# Reshaping a minibinder against a GIY-YIG nuclease family protein

A tyrosine on a loop marked the binding site on this target, a GIY-YIG nuclease family protein. In the starting model, it met four residues from the fourth helix of a 92-residue minibinder.

Target sequence: MAKEYFVISVNHTTRHNRYIILWAENDAGYCGRIEAAGRYAEDRILSHLRYYNSGCDTVAVPCEVLERFAEPVEKKFFDTEGGKWVINCRKNWLEILKHTICKPQHKPEPEYKGSRRKQEA

Starting binder: MSRFERLFRRLIELYREYIRNGNRDEDARAIIALRREIYIAKLESADLREYRRAYRRYERRYLRLVKESPEIERLFYAYLETIGEIDRARRR

Backbone model:
Amino acid sequence: MAKEYFVISVNHTTRHNRYIILWAENDAGYCGRIEAAGRYAEDRILSHLRYYNSGCDTVAVPCEVLERFAEPVEKKFFDTEGGKWVINCRKNWLEILKHTICKPQHKPEPEYKGSRRKQEA
Amino acid sequence: MSRFERLFRRLIELYREYIRNGNRDEDARAIIALRREIYIAKLESADLREYRRAYRRYERRYLRLVKESPEIERLFYAYLETIGEIDRARRR
């Protein structure tokens, strides 16, 4: 059973986003639904850690970690009904950061409602 | 007035037009294009102090608009779909 990872966009998830932004497969872009997110093989992640787990832009976590606390998307939020997302909140970020594939190159400073404003420092 | 202040003020006006016009696709495309332009300008800037200052003012106005018309949040995510190529090109 090969371990698979989601890549999380730290830099594109802002304090006002309702959910945590994920990468689509094959580095193709960004999305909000678990179902649209790319599932990256562990070997691919490990071969390019500075890219997939930089800390400042990205962190990689096992898919099961996010799936444990993914929640149904609010009705009518997306054009397509259904699916699950990961709420952008402190609790979820704390759990994510416990389970990154390894210690990121740079300390992640995720933004969520109530987080410290980085742009003023 | 800085470039970022002008761009963000224009962005707020486009959101207001989008709301006023009943969420036209033409208006949505203009918003997405301008957000992309702002992102590119940010990436090209050597000093982000003006960007951060302008963004704070924009942020407050945007949040008020989101309360009135929550569906404009979807445009941010549509915009994000358009910048993957930019980010891939910058990754060396």

All structures and outcomes here were computed, and none was confirmed by experiment. Each mutant was made from the best design so far, the incumbent, and compared with it.

## L63F/Y77R/R91F

Binder L63 rested on target H16, and binder Y77 on target Y19 and I21. Binder R91 lay against target W23 and Y51 and hydrogen-bonded to target Y30 and Y51. The mutant was predicted to be a far looser binder. It had no reliable placement, so no single replacement could be blamed.

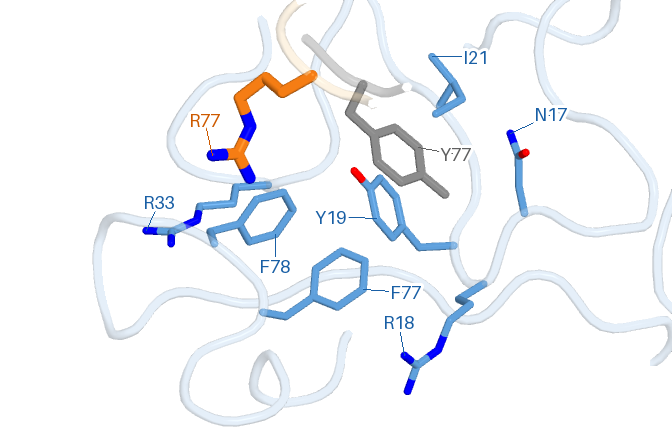
Y77R laid onto the earlier pose near target Y19 and I21, with the old side chain gray, the new one orange and target residues blue. These views use one predicted model apiece and draw its polar contacts as dashes; the text counts only contacts that most of the models share.

## R52Q/E73M/Y77D

Binder R52 grazed target Q119, while binder E73 formed a salt bridge with target R18 and touched target F77. Binder Y77 covered target Y19 and I21. The modelled complex held together much less tightly, and its geometry was uncertain. Aspartate may have suited the greasy patch poorly.

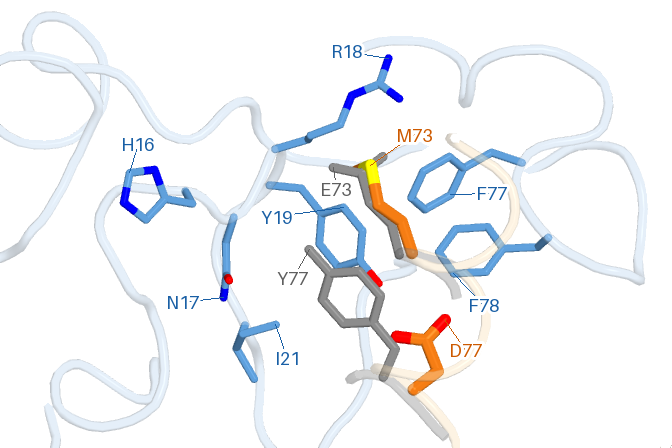
Y77D/E73M laid onto the earlier pose near target R18, Y19, I21 and F77.

## Y55R/Y77L/L80W

Binder Y55 had no steady partner, binder Y77 lay on target Y19 and I21, and binder L80 nestled against target H12, I21 and Y30. In predicted binding, the incumbent had a large advantage. No dependable pose emerged; leucine may have been too small, or tryptophan too bulky.

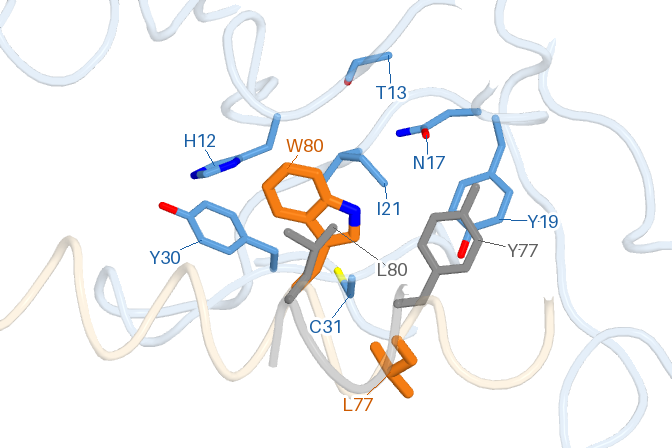
Y77L/L80W laid onto the earlier pose near target H12, I21 and Y30.

## E73Q/R74Y/R91Y

Binder E73 paired with target R18, binder R74 leaned on target F78, and binder R91 reached target W23, Y30 and Y51. According to the model, these replacements decreased binding. Binder Q73 only brushed the target, while Y74 kept the old contact. Binder Y91 retained target Y51 and hydrogen-bonded to target D57, but gave up target W23 and Y30, a plausible cost.

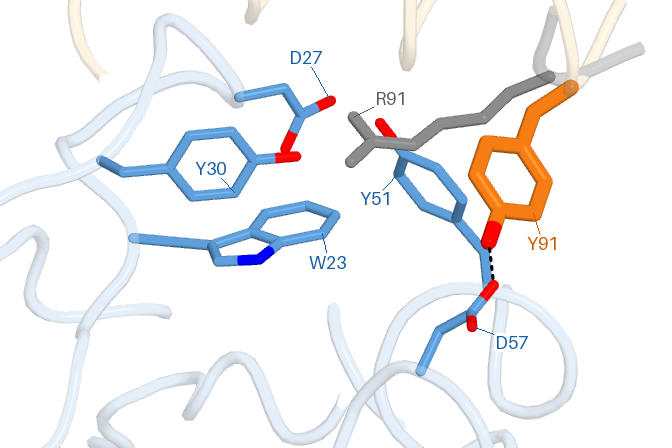
R91Y beside target W23, Y30, Y51 and D57.

## Y18F

Binder Y18, in helix 1, made no lasting target contact. Removing its hydroxyl made no appreciable difference to predicted binding, and the incumbent stayed. The phenylalanine also lay outside the interface, probably explaining the tie, although binder R56 stopped packing against target R117.

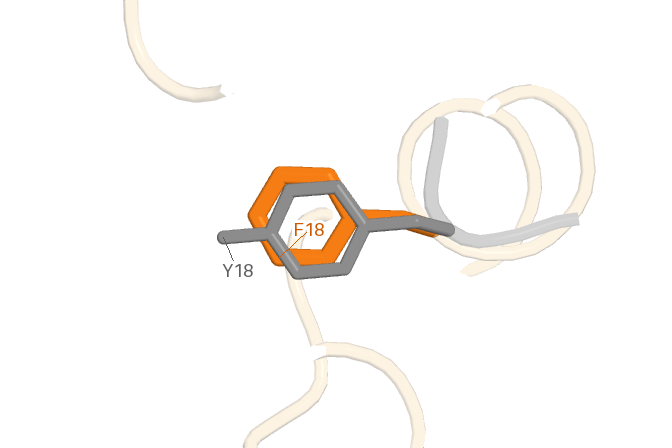
Y18F, with no target residue close enough to draw.

## Y55E

Binder Y55, in helix 3, likewise lacked a steady partner. The mutant was predicted to be a tighter binder and became the incumbent. The glutamate only skimmed target R117, but binder E59 gained packing with target R15, and binder E73 a hydrogen bond to the backbone of target R18. Negative charge plausibly suited this arginine-rich region.

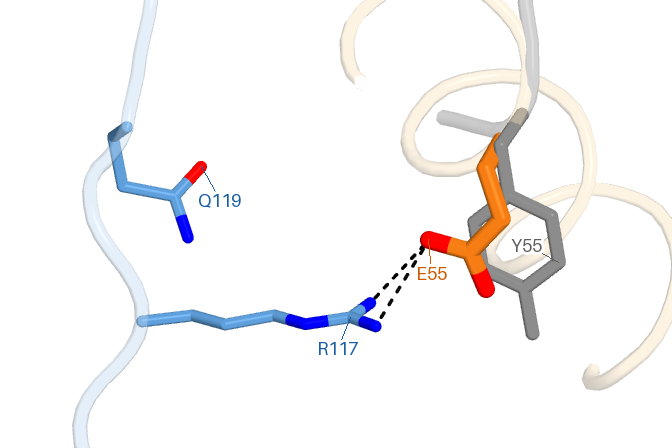
Y55E near target R117 and Q119.

## L63H

Binder L63, in helix 3, packed against target H16. With histidine there, the complex was expected to be less tightly bound. The new ring made no steady contact, and packing lost without compensation was the likely cause.

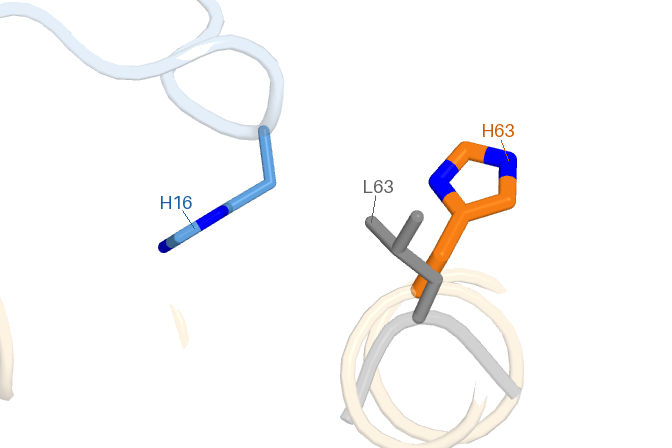
L63H near target H16.

## R56S/E73R/L80E

Binder R56 and E73 formed salt bridges with target E120 and R18, respectively, and binder L80 touched target H12 and I21. The computed comparison strongly favored the incumbent, and the mutant found no trustworthy pose. Arginine facing arginine, or a charge pressed against isoleucine, could have contributed.

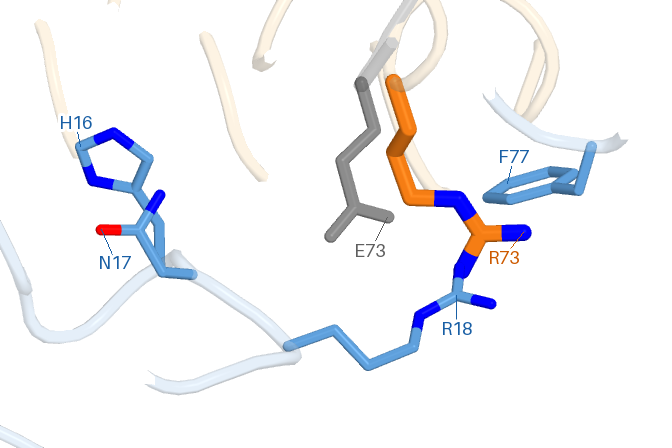
E73R laid onto the earlier pose near target R18 and F77.

## R56P/E59S/I83L

Binder R56 engaged target K118 and E120, binder E59 bridged to target R15 and R117, and binder I83 touched target Y30. The model indicated decreased binding. Binder P56 rested on target R117, binder S59 hydrogen-bonded to target H16 and R117, and binder L83 kept target Y30. Lost salt bridges, or proline straining helix 3, may have outweighed these contacts.

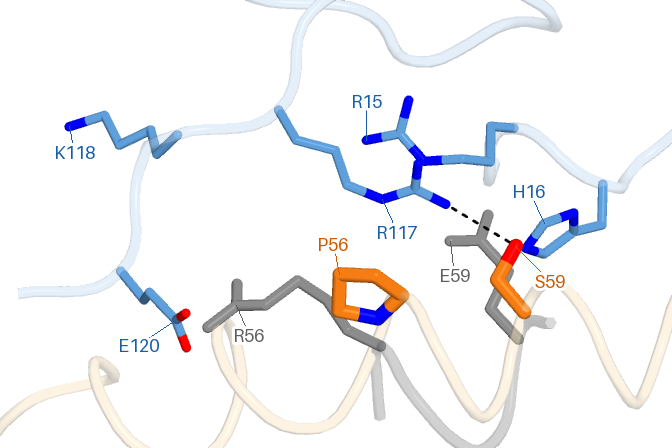
E59S/R56P near target R15, H16, R117 and E120.

## Y62I

Binder Y62, in helix 3, lay against target H16. The isoleucine mutant was a looser binder in the prediction. It still touched that histidine, and binder E55 now approached the like-charged target E111. The contacts gave no firm explanation, though a flat ring may fit histidine better.

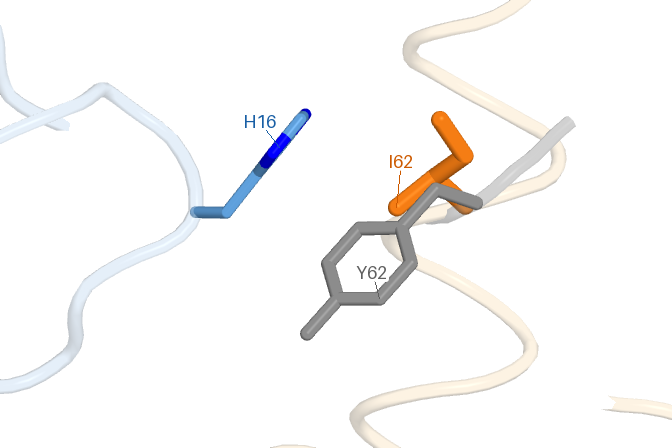
Y62I beside target H16.

## E73K/F76M/D87P

Binder E73 paired with target R18, binder F76 touched target N17, and binder D87 hydrogen-bonded to target H12 and Y30. The complex was predicted to be far weaker, with no credible placement. Proline could not supply those bonds and may have bent helix 4, but its effect was not isolated.

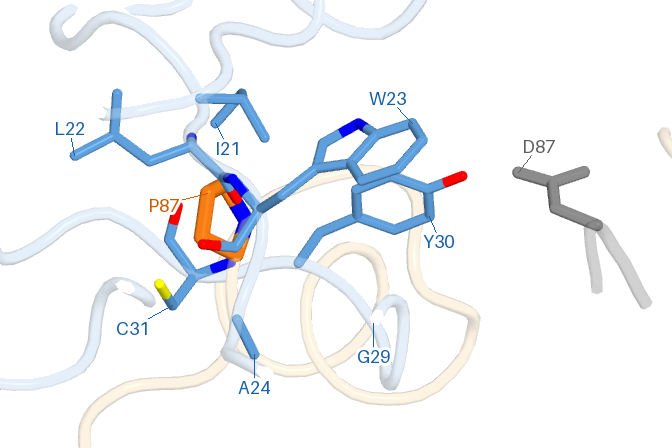
D87P laid onto the earlier pose near target W23 and Y30.

## P70M/E73W/F76A

Binder P70 grazed target F77, binder E73 held target R18, and binder F76 met target N17. The incumbent won the modelled comparison by a wide margin. Binder M70 and W73 packed against target F77 and R18, respectively, but binder A76 scarcely reached target N17. Removing the ring at binder position 76 perhaps left a gap.

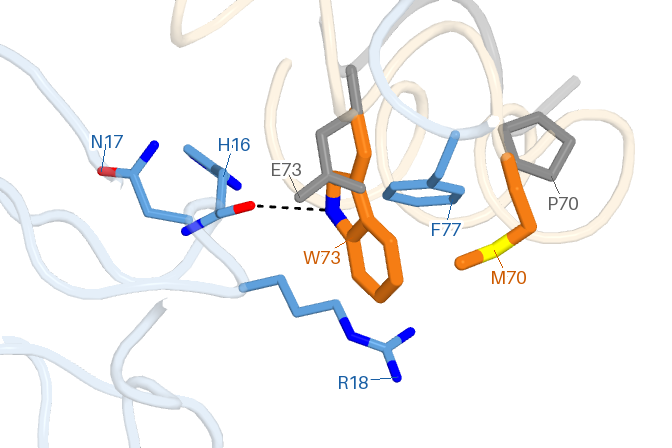
E73W/P70M near target H16, R18 and F77.

## L63S/D87S/R91H

Binder L63 touched target H16, while binder D87 and R91 both hydrogen-bonded to target Y30. Modelled binding fell sharply. Binder S63 and H91 hardly reached target H16 and Y51, and binder S87 had no stable partner. The shorter side chains probably dismantled the polar network around target Y30.

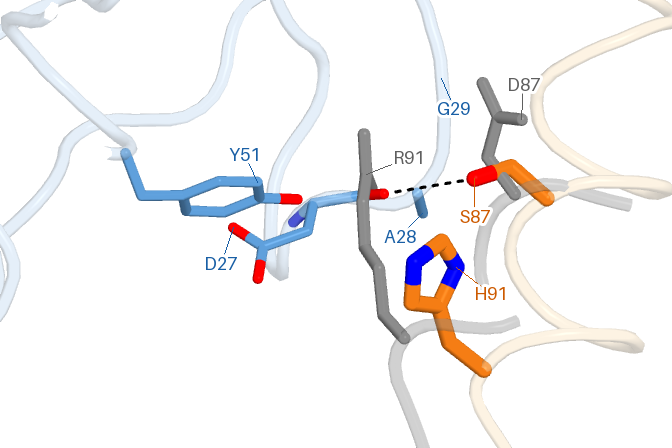
R91H/D87S near target G29 and Y51, with the old binder laid onto the new pose.

## E73K/Y77E/E81M

Binder E73 paired with target R18, and binder E81 brushed target Y30. Binder Y77 hydrogen-bonded to the backbone of target Y19 and packed against target I21, F78 and W85. The predicted consequence for binding was a large loss. Binder K73 faced the like-charged target R18, binder E77 kept only target F78, and binder M81 remained peripheral. Repulsion and lost aromatic packing were both plausible causes.

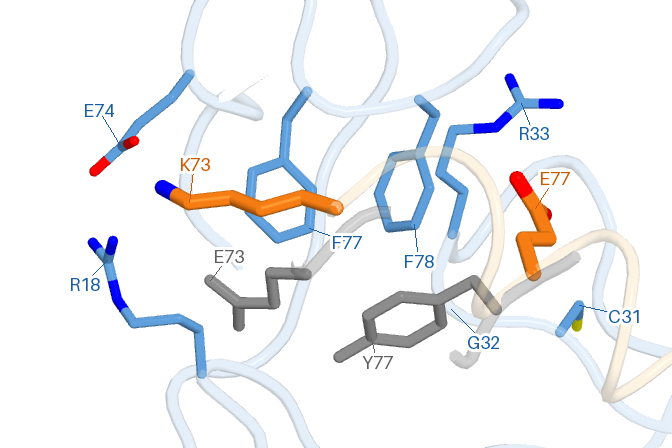
Y77E/E73K near target R18, F77 and F78.

## A78K/I83V/G84I

Binder A78 had no steady contact, binder I83 touched target Y30, and binder G84 barely met target A28, G29 and Y30. The mutant was predicted to bind more tightly and became the incumbent. Binder K78 stayed uninvolved and V83 made only light contact, but I84 packed against target G29 and Y30. Binder R90 also gained a salt bridge with target D57. Filling the space beside glycine probably helped, though no mutant tested that alone.

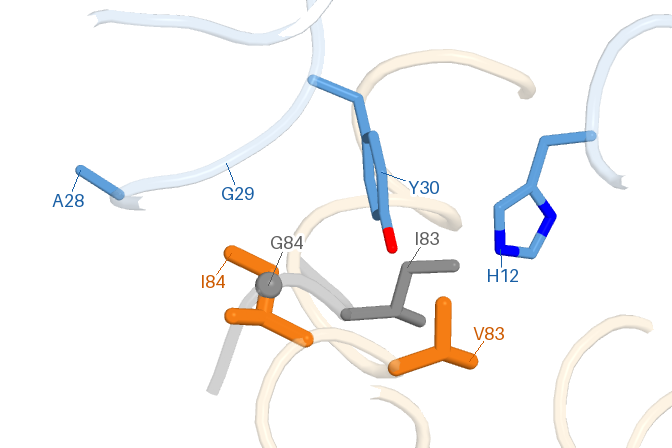
G84I/I83V near target H12, A28, G29 and Y30.

## L63E/E73N/F76Y

Binder L63 touched target H16, binder E73 bridged to target R18, and binder F76 lay on target N17 and I21. The modelled complex was tighter, and all three replacements were kept. Binder E63 grazed target K113, and binder N73 packed against target F77. Binder Y76 added a hydrogen bond to the backbone of target H12 and packing with target H16, possibly offsetting the contacts surrendered by its companions. Binder R56 also regained its salt bridge with target E120.

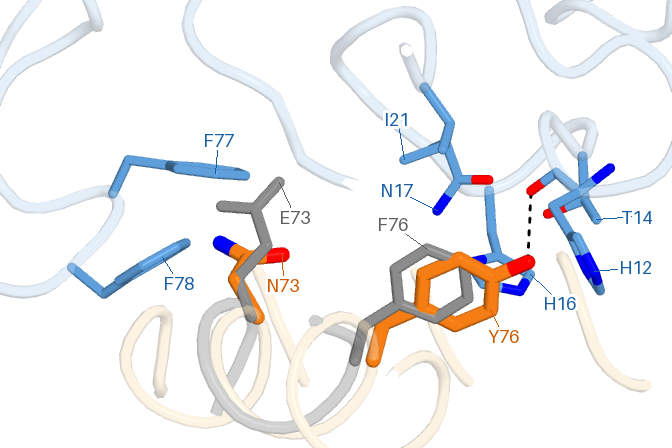
F76Y/E73N near target H12, H16, I21 and F77.

## The resulting design

The best design carried Y55E/L63E/E73N/F76Y/A78K/I83V/G84I. It was predicted to bind far better than the start, with a confidently modelled interface.

Final binder: MSRFERLFRRLIELYREYIRNGNRDEDARAIIALRREIYIAKLESADLREYRRAERRYERRYERLVKESPEINRLYYKYLETVIEIDRARRR

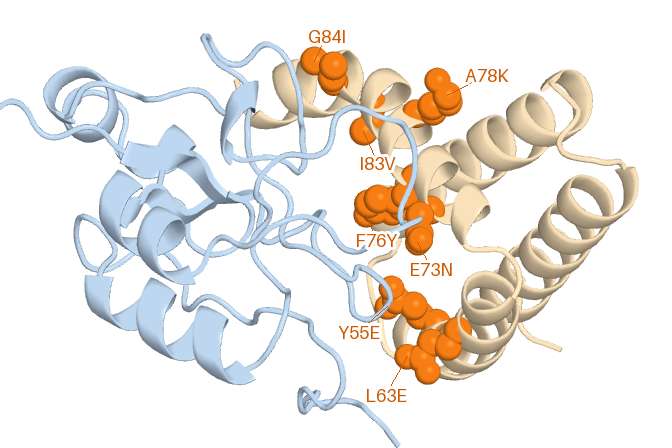
The final complex, with the target pale blue, the binder pale orange and side chains differing from the start as orange spheres.

## What the target wanted

The predictions favored a hydrophobic core along binder helix 4. Binder Y76 and Y77 supplied rings around target I21, while binder L80 and I84 supplied aliphatic bulk against target Y30. Beyond them, binder D87 and R91 hydrogen-bonded to target Y30, and binder R90 and R91 paired with target D57.

On binder helix 3, the model favored glutamate at 55 near target R117 and tyrosine at 62 against target H16. It also preferred keeping binder R56 and E59, facing target E120 and R15. The salt bridge from binder position 73 and the leucine at 63 were dispensable when replaced alongside F76Y.

The predictions argued against replacing binder Y77, D87 or R91, putting positive charge opposite target R18, or introducing proline within a helix. Those warnings all came from combined replacements, so each position's share remained uncertain.